Side-chain changes in a minibinder against a Carboxylicivirga nuclear transport factor 2 family protein

A loop glutamate, lying against the binder's fourth and fifth helices, marks the site on this target, a nuclear transport factor 2 family protein from Carboxylicivirga. The binder is a helical protein of 91 residues that also meets neighboring strands, loops and a helix of the target.

Target sequence: MKKYILLVATTLLAFTSFAQSDKEEVKAIKQVIQTAYLDGTQNIGDMDKIDAGFHPDFRMQVLEEDGSLSNVDRQGWKQMAKDNLEKGILPRPEGKQVSVNILNIDIEKYAASVKMEYILEGKTIYIDYLQLYKFSDGWKIVNKIYYTVGQ

Starting binder sequence: NVLEEEVDINDPNVQRVFRELGKVAEEELGIPEGEMSTPEFLFRPLSEKEILDALKAIKFVMMQLDMSAEEIEEALKIKRYLKKLLEEQRR

Predicted structure:
Amino acid sequence: MKKYILLVATTLLAFTSFAQSDKEEVKAIKQVIQTAYLDGTQNIGDMDKIDAGFHPDFRMQVLEEDGSLSNVDRQGWKQMAKDNLEKGILPRPEGKQVSVNILNIDIEKYAASVKMEYILEGKTIYIDYLQLYKFSDGWKIVNKIYYTVGQ
Amino acid sequence: NVLEEEVDINDPNVQRVFRELGKVAEEELGIPEGEMSTPEFLFRPLSEKEILDALKAIKFVMMQLDMSAEEIEEALKIKRYLKKLLEEQRR
Repeated sequence: MKKYILLVATTLLAFTSFAQSDKEEVKAIKQVIQTAYLDGTQNIGDMDKIDAGFHPDFRMQVLEEDGSLSNVDRQGWKQMAKDNLEKGILPRPEGKQVSVNILNIDIEKYAASVKMEYILEGKTIYIDYLQLYKFSDGWKIVNKIYYTVGQ
Repeated sequence: NVLEEEVDINDPNVQRVFRELGKVAEEELGIPEGEMSTPEFLFRPLSEKEILDALKAIKFVMMQLDMSAEEIEEALKIKRYLKKLLEEQRR
């Protein structure tokens, strides 16, 4: 009688701890997307936020029309944001900001994938796929691929 | 040539897309400005290389953060037309 009660309590505690850990990881990944992707590159232009949420070996891999694969690394990502700051395009005004709609987050330990809609002016422009690893100092985006809606 | 009838070459959004194509073609691809700068580009007999260059230029234009959703939609229509031309040439 007592050992069955203890076993049940132990099992329940393990289950609740697992579920809470996943929720914390989901929240952390969403924060990286908000701060590094949206604030860093798309809406405000913040180099420190890009550095904090994108891994140094990050690449966006682009499928070209000739079938080749090209890469944009973190420095290229930062340069795009810097150029847009210099042109006065960033920070984006209210009503012109990009938002994302996260469709799926799949987490296994220190690895994750995210599928999301990239939304501009109420229209879904891209379907983005992000891959992340959890490093000692937090989750970081290590790869992006994407599909342009309507292509 | 089969264009989607939704592309109005007199539309300011379409005109803007072509102006940006001309700039991108020169800046990113080293192609002399003026070849892709106006909608009349679409009505010339285009080589496979010209089609592929235009498709690459359209990608850069669409990645520019100052393009509106409407301008992106027009760029997509143009992209789809160019892809159809490429398929027809390759059979």

All structures and binding outcomes here are computed predictions, with no measurements behind them. Each design changes the binder and is compared with the reference, the best design so far, beginning with the starting sequence.

1. K59→R changes a helix 4 lysine that lies against target E64 and forms a salt bridge with it. If this change is applied, predicted binding rises sharply. The arginine keeps the salt bridge and rests on target V62, while binder L52 gains contact with target E65. Its flat guanidinium group may cover the strand surface better while still pairing with the acid. This design becomes the reference.

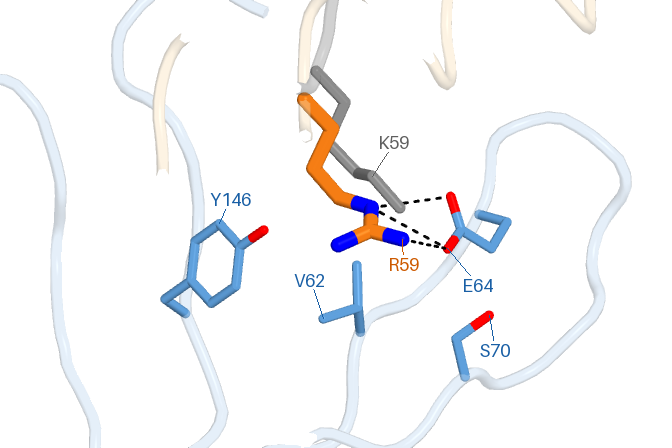
K59→R beside target V62, E64, S70 and Y146, with the old side chain in gray, the new one in orange and target residues in blue. Dashes in these pictures mark polar contacts in a single prediction; the discussion ignores those that don't recur across predictions.

2. K79→G removes a helix 5 side chain that rests on target Q151. The prediction: a much worse binder. No reliable bound arrangement emerges. Glycine gives up both reach and positive charge, and its flexibility probably weakens the helix as well. K79 stays.

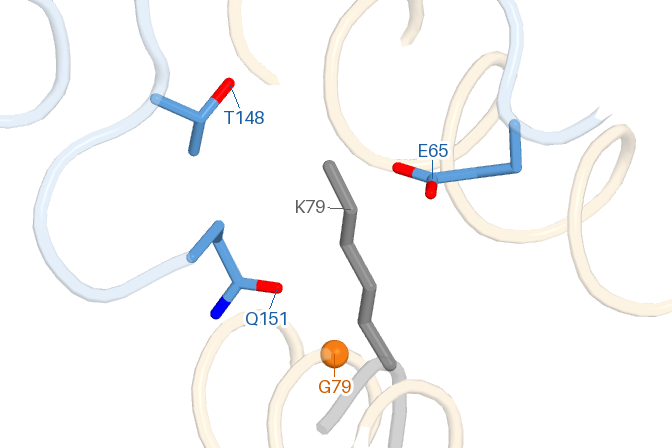
K79→G, overlaid on the reference pose, with target E65, T148 and Q151.

3. E73→D and K79→N shorten two helix 5 residues, the first salt-bridged to target K123 and the second touching target Q151. With both changes, the binder likely ranks far below the reference. Its position on the target is uncertain. The shorter side chains may fall short of their partners, but their effects cannot be separated, and neither is kept.

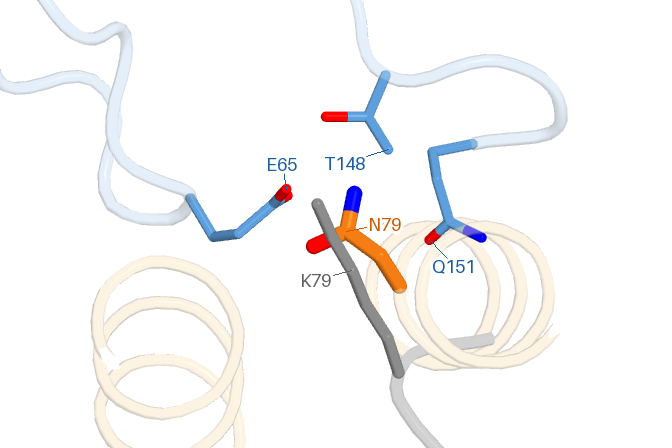
K79→N, superimposed on the reference pose, near target E65, T148 and Q151.

4. L65→S replaces a leucine that touches target N84 from the loop between helices 4 and 5. Versus the reference, this design is predicted to bind about equally well. The serine only grazes target I89 and R92. Elsewhere, binder E27 pairs with target K87, binder A69 meets target K123, and binder E28 approaches the like-charged target D83. Either leucine's bulk matters little here or the gains and losses cancel. The reference is unchanged.

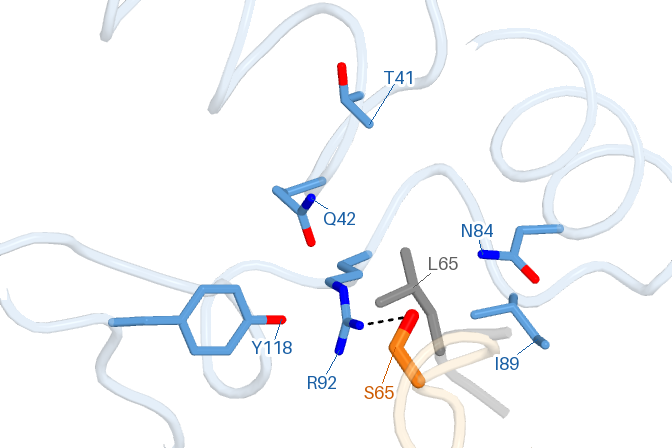
L65→S among target residues including N84, I89 and R92.

5. L76→A trims a helix 5 leucine that lies against target Q151 and hydrogen-bonds to it through the backbone. Applied to the reference, it yields a much looser predicted binder. The hydrogen bond survives but the packing goes, while binder M62, L65 and A69 gain contacts with target Y126, R92 and L120, respectively. These shifts do not readily explain so large a drop; the leucine may also support the binder's own fold. L76 is retained.

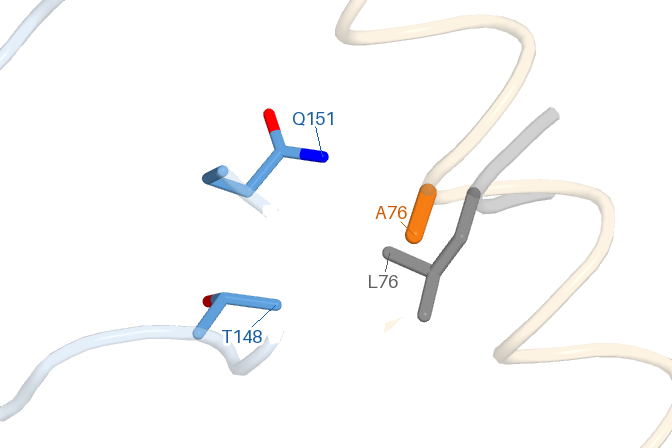
L76→A next to target T148 and Q151.

6. R19→E reverses a helix 2 charge that has no steady target partner, and M63→R replaces a helix 4 methionine nestled against target M60 and Y146. Incorporating both is expected to reduce affinity greatly. The complex cannot be modelled with confidence. Placing a charge against largely nonpolar side chains is a plausible cause, although R19→E may contribute. Both are dropped.

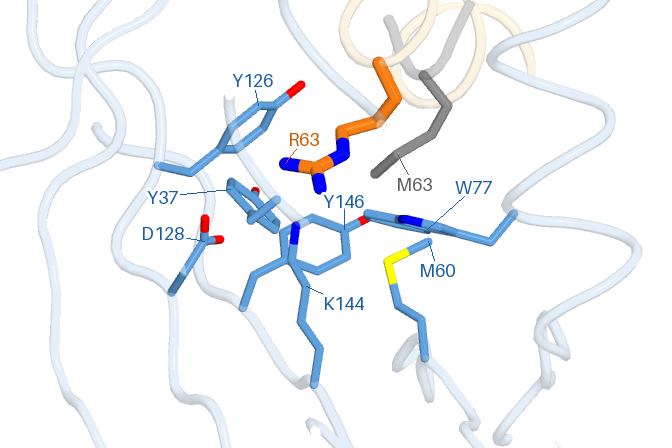
M63→R with target residues including M60, W77, Y126 and Y146.

7. R59→Y replaces the arginine that covers target V62 and pairs with target E64. If this change is made, computed binding falls steeply. The binder has no well-defined placement. Lysine and arginine both form the salt bridge and tyrosine cannot, which suggests that this position needs positive charge as well as size. R59 stays.

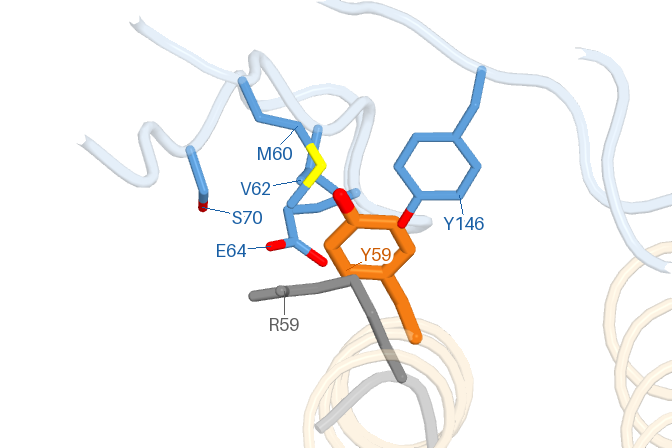
R59→Y, overlaid on the reference pose, with target residues including V62, E64 and Y146.

8. M63→V alone alters the methionine that contacts target M60 and Y146. The computed result: a far worse binder. There is no dependable structure from which to read new contacts. Nonpolar character alone appears insufficient, perhaps because valine is shorter, branches near the backbone and suits a helix less well. The change is not kept.

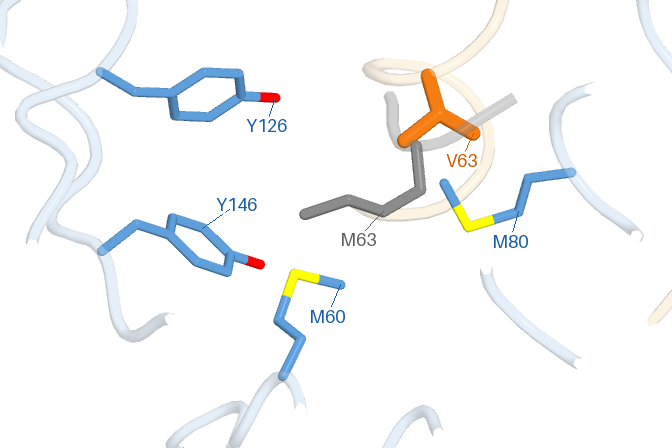
M63→V beside target M60, M80, Y126 and Y146.

9. M63→R and K79→Y replace the methionine against target M60 and Y146 and the lysine against target Q151. With this pair, the binder is predicted to rank far below the reference. Its docking is unresolved. Adding charge at a nonpolar contact and removing it near the target's acidic loop could each be costly, and this design does not distinguish them. The reference stands.

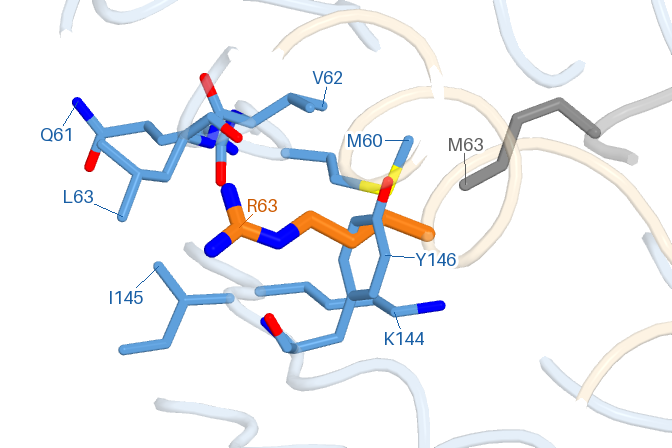
M63→R, superimposed on the reference pose, with target residues including M60, V62 and Y146.

10. K79→R exchanges the lysine touching target Q151 for another basic residue. Versus the reference, the modelled design binds about as well. The arginine rests on target Q151, hydrogen-bonds to it and forms a salt bridge with target E65. Binder K83 also pairs with that glutamate, and binder L65 and A69 meet target R92 and K123, respectively. The added contacts bring no clear benefit, so either long, positive side chain seems adequate. K79 is retained.

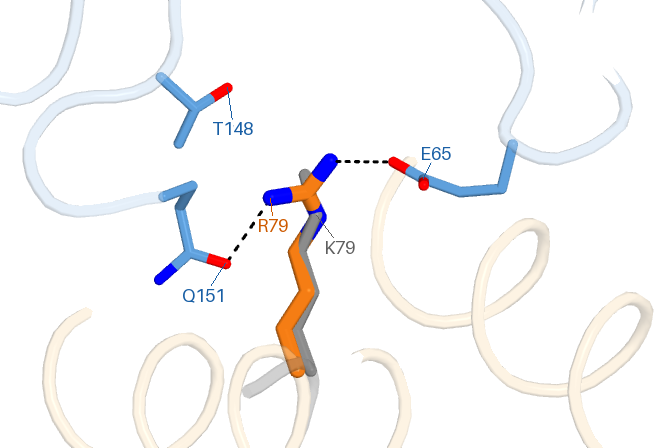
K79→R beside target E65, T148 and Q151.

11. L55→Y enlarges a helix 4 leucine lying against target E65, while K79→N shortens the lysine at target Q151. Applied together, they yield a far weaker binder in the prediction. No trustworthy binding geometry results. Losing the long, positive side chain would fit the other results at position 79, but the tyrosine could also crowd the target loop. Neither change carries forward.

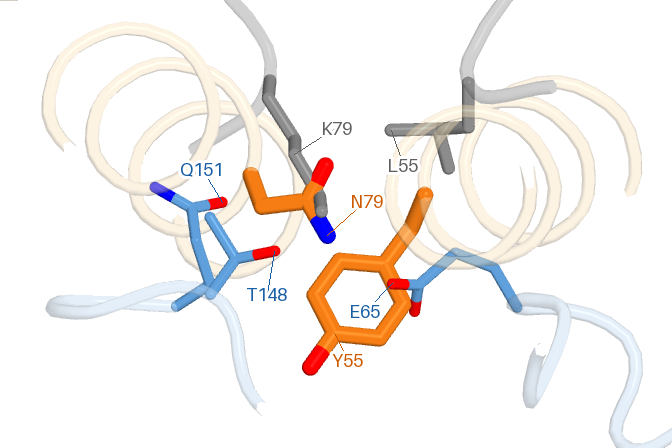
L55→Y and K79→N, overlaid on the reference pose, with target E65, T148 and Q151.

12. L65→P changes the binder's loop leucine, which touches target N84. Incorporating it is predicted to boost affinity. The proline fits against target N84, I89, L90 and R92, with a backbone hydrogen bond to R92. Binder E27 gains a salt bridge to target K87, while binder L76 no longer rests on target Q151. The ring probably holds the loop in a shape that suits this patch. This design becomes the reference.

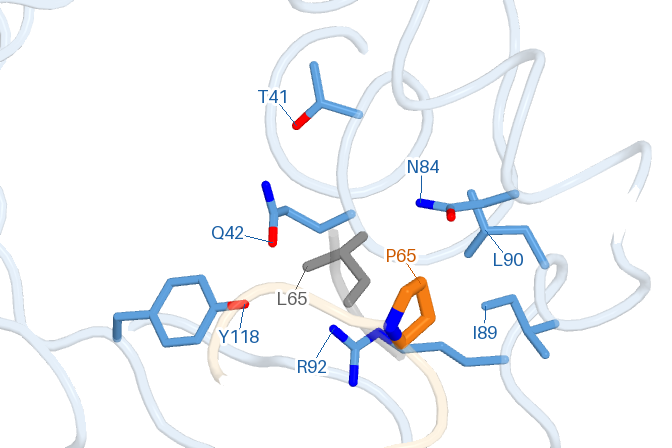
L65→P among target residues including N84, I89, L90 and R92.

13. E28→K reverses a helix 2 charge with no persistent target contact, and K83→R changes a helix 5 lysine lying against target E65. If both are applied, predicted binding goes up. K28 also lacks a steady partner, whereas R83 touches target E65 and Q151 and forms a salt bridge with the glutamate. The contacts point to R83, but K28 might ease repulsion from target D83, so neither earns sole credit. Both enter the reference.

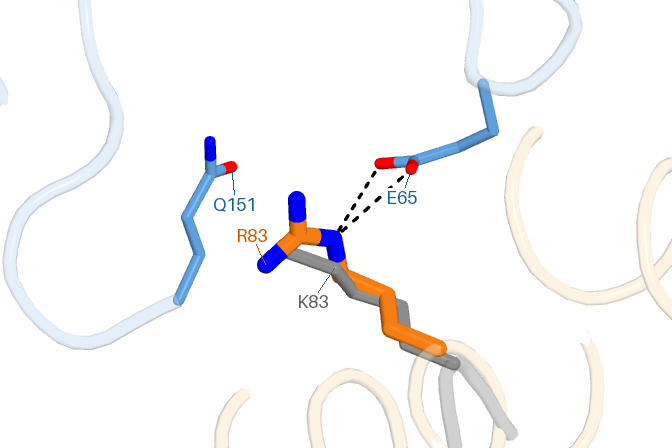
K83→R with target E65 and Q151.

14. R90→K alters an arginine near the end of helix 5 that hydrogen-bonds to the backbone of target E65. The prediction: essentially no change in binding. The lysine only brushes that glutamate, suggesting that this peripheral hydrogen bond contributes little. R90 stays.

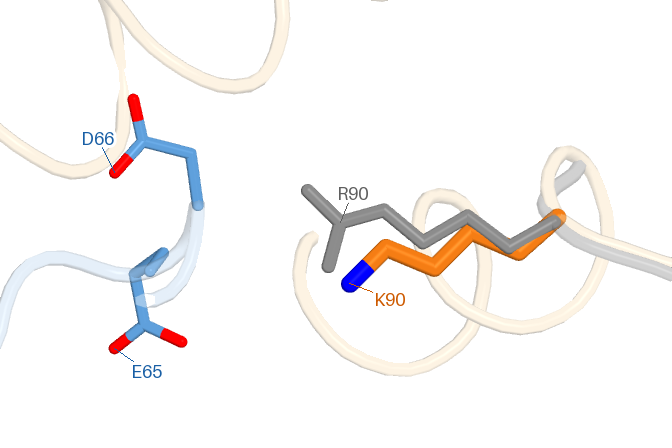
R90→K near target E65 and D66.

15. P65→E replaces the loop proline that sits against target N84, I89, L90 and R92. With this change, the binder likely ranks far below the reference. The new glutamate keeps the backbone hydrogen bond to target R92 but trades the proline's packing for contact with target Q42. Binder E27 loses target K87, binder R80 loses its packing against target Q151, and binder M63 shifts from target M80 to Y146. Since serine matches leucine here, the cost may reflect the negative charge as well as the lost ring. P65 is retained.

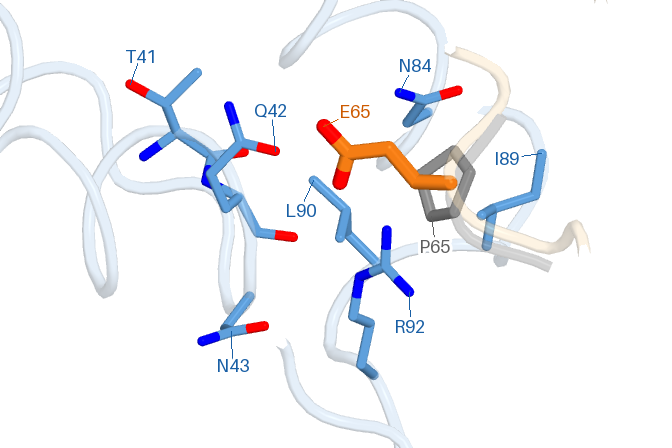
P65→E with target residues including Q42, N84, I89, L90 and R92.

The best overall is design 13, which carries E28→K, K59→R, L65→P and K83→R and is predicted to bind far better than the starting binder.

Final binder sequence: NVLEEEVDINDPNVQRVFRELGKVAEEKLGIPEGEMSTPEFLFRPLSEKEILDALKAIRFVMMQPDMSAEEIEEALKIKRYLRKLLEEQRR

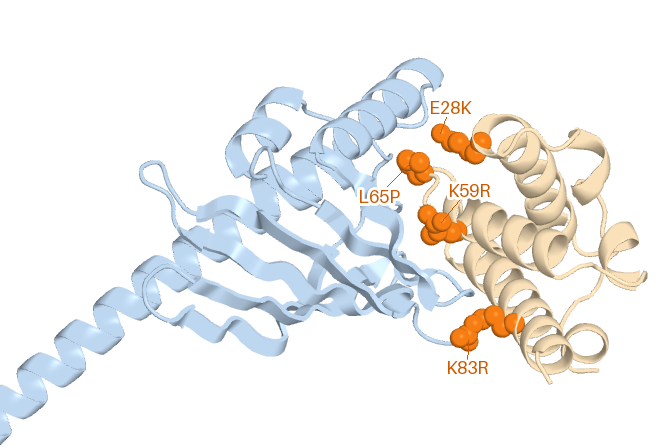
The final complex, with the target in pale blue, the binder in pale orange and side chains that differ from the start as orange spheres.

The predictions favor long, positive side chains facing target E64, E65 and Q151. These are arginine at binder position 59, lysine or arginine at 79, and probably arginine at 83, although that change is tested only alongside E28→K. They also favor methionine at 63 against the target's nonpolar surface, leucine at 76, and proline at 65 against target N84, I89, L90 and R92. Binder M62 and I72 rest on target Y126 and I125, and binder E73 pairs with target K123, but none of these is varied alone. Binder position 90 accepts either lysine or arginine.

The predictions disfavor tyrosine at binder position 59, valine at 63, glutamate at 65, alanine at 76 and glycine at 79. Arginine at 63 and asparagine or tyrosine at 79 also appear best avoided, though that evidence comes only from paired changes.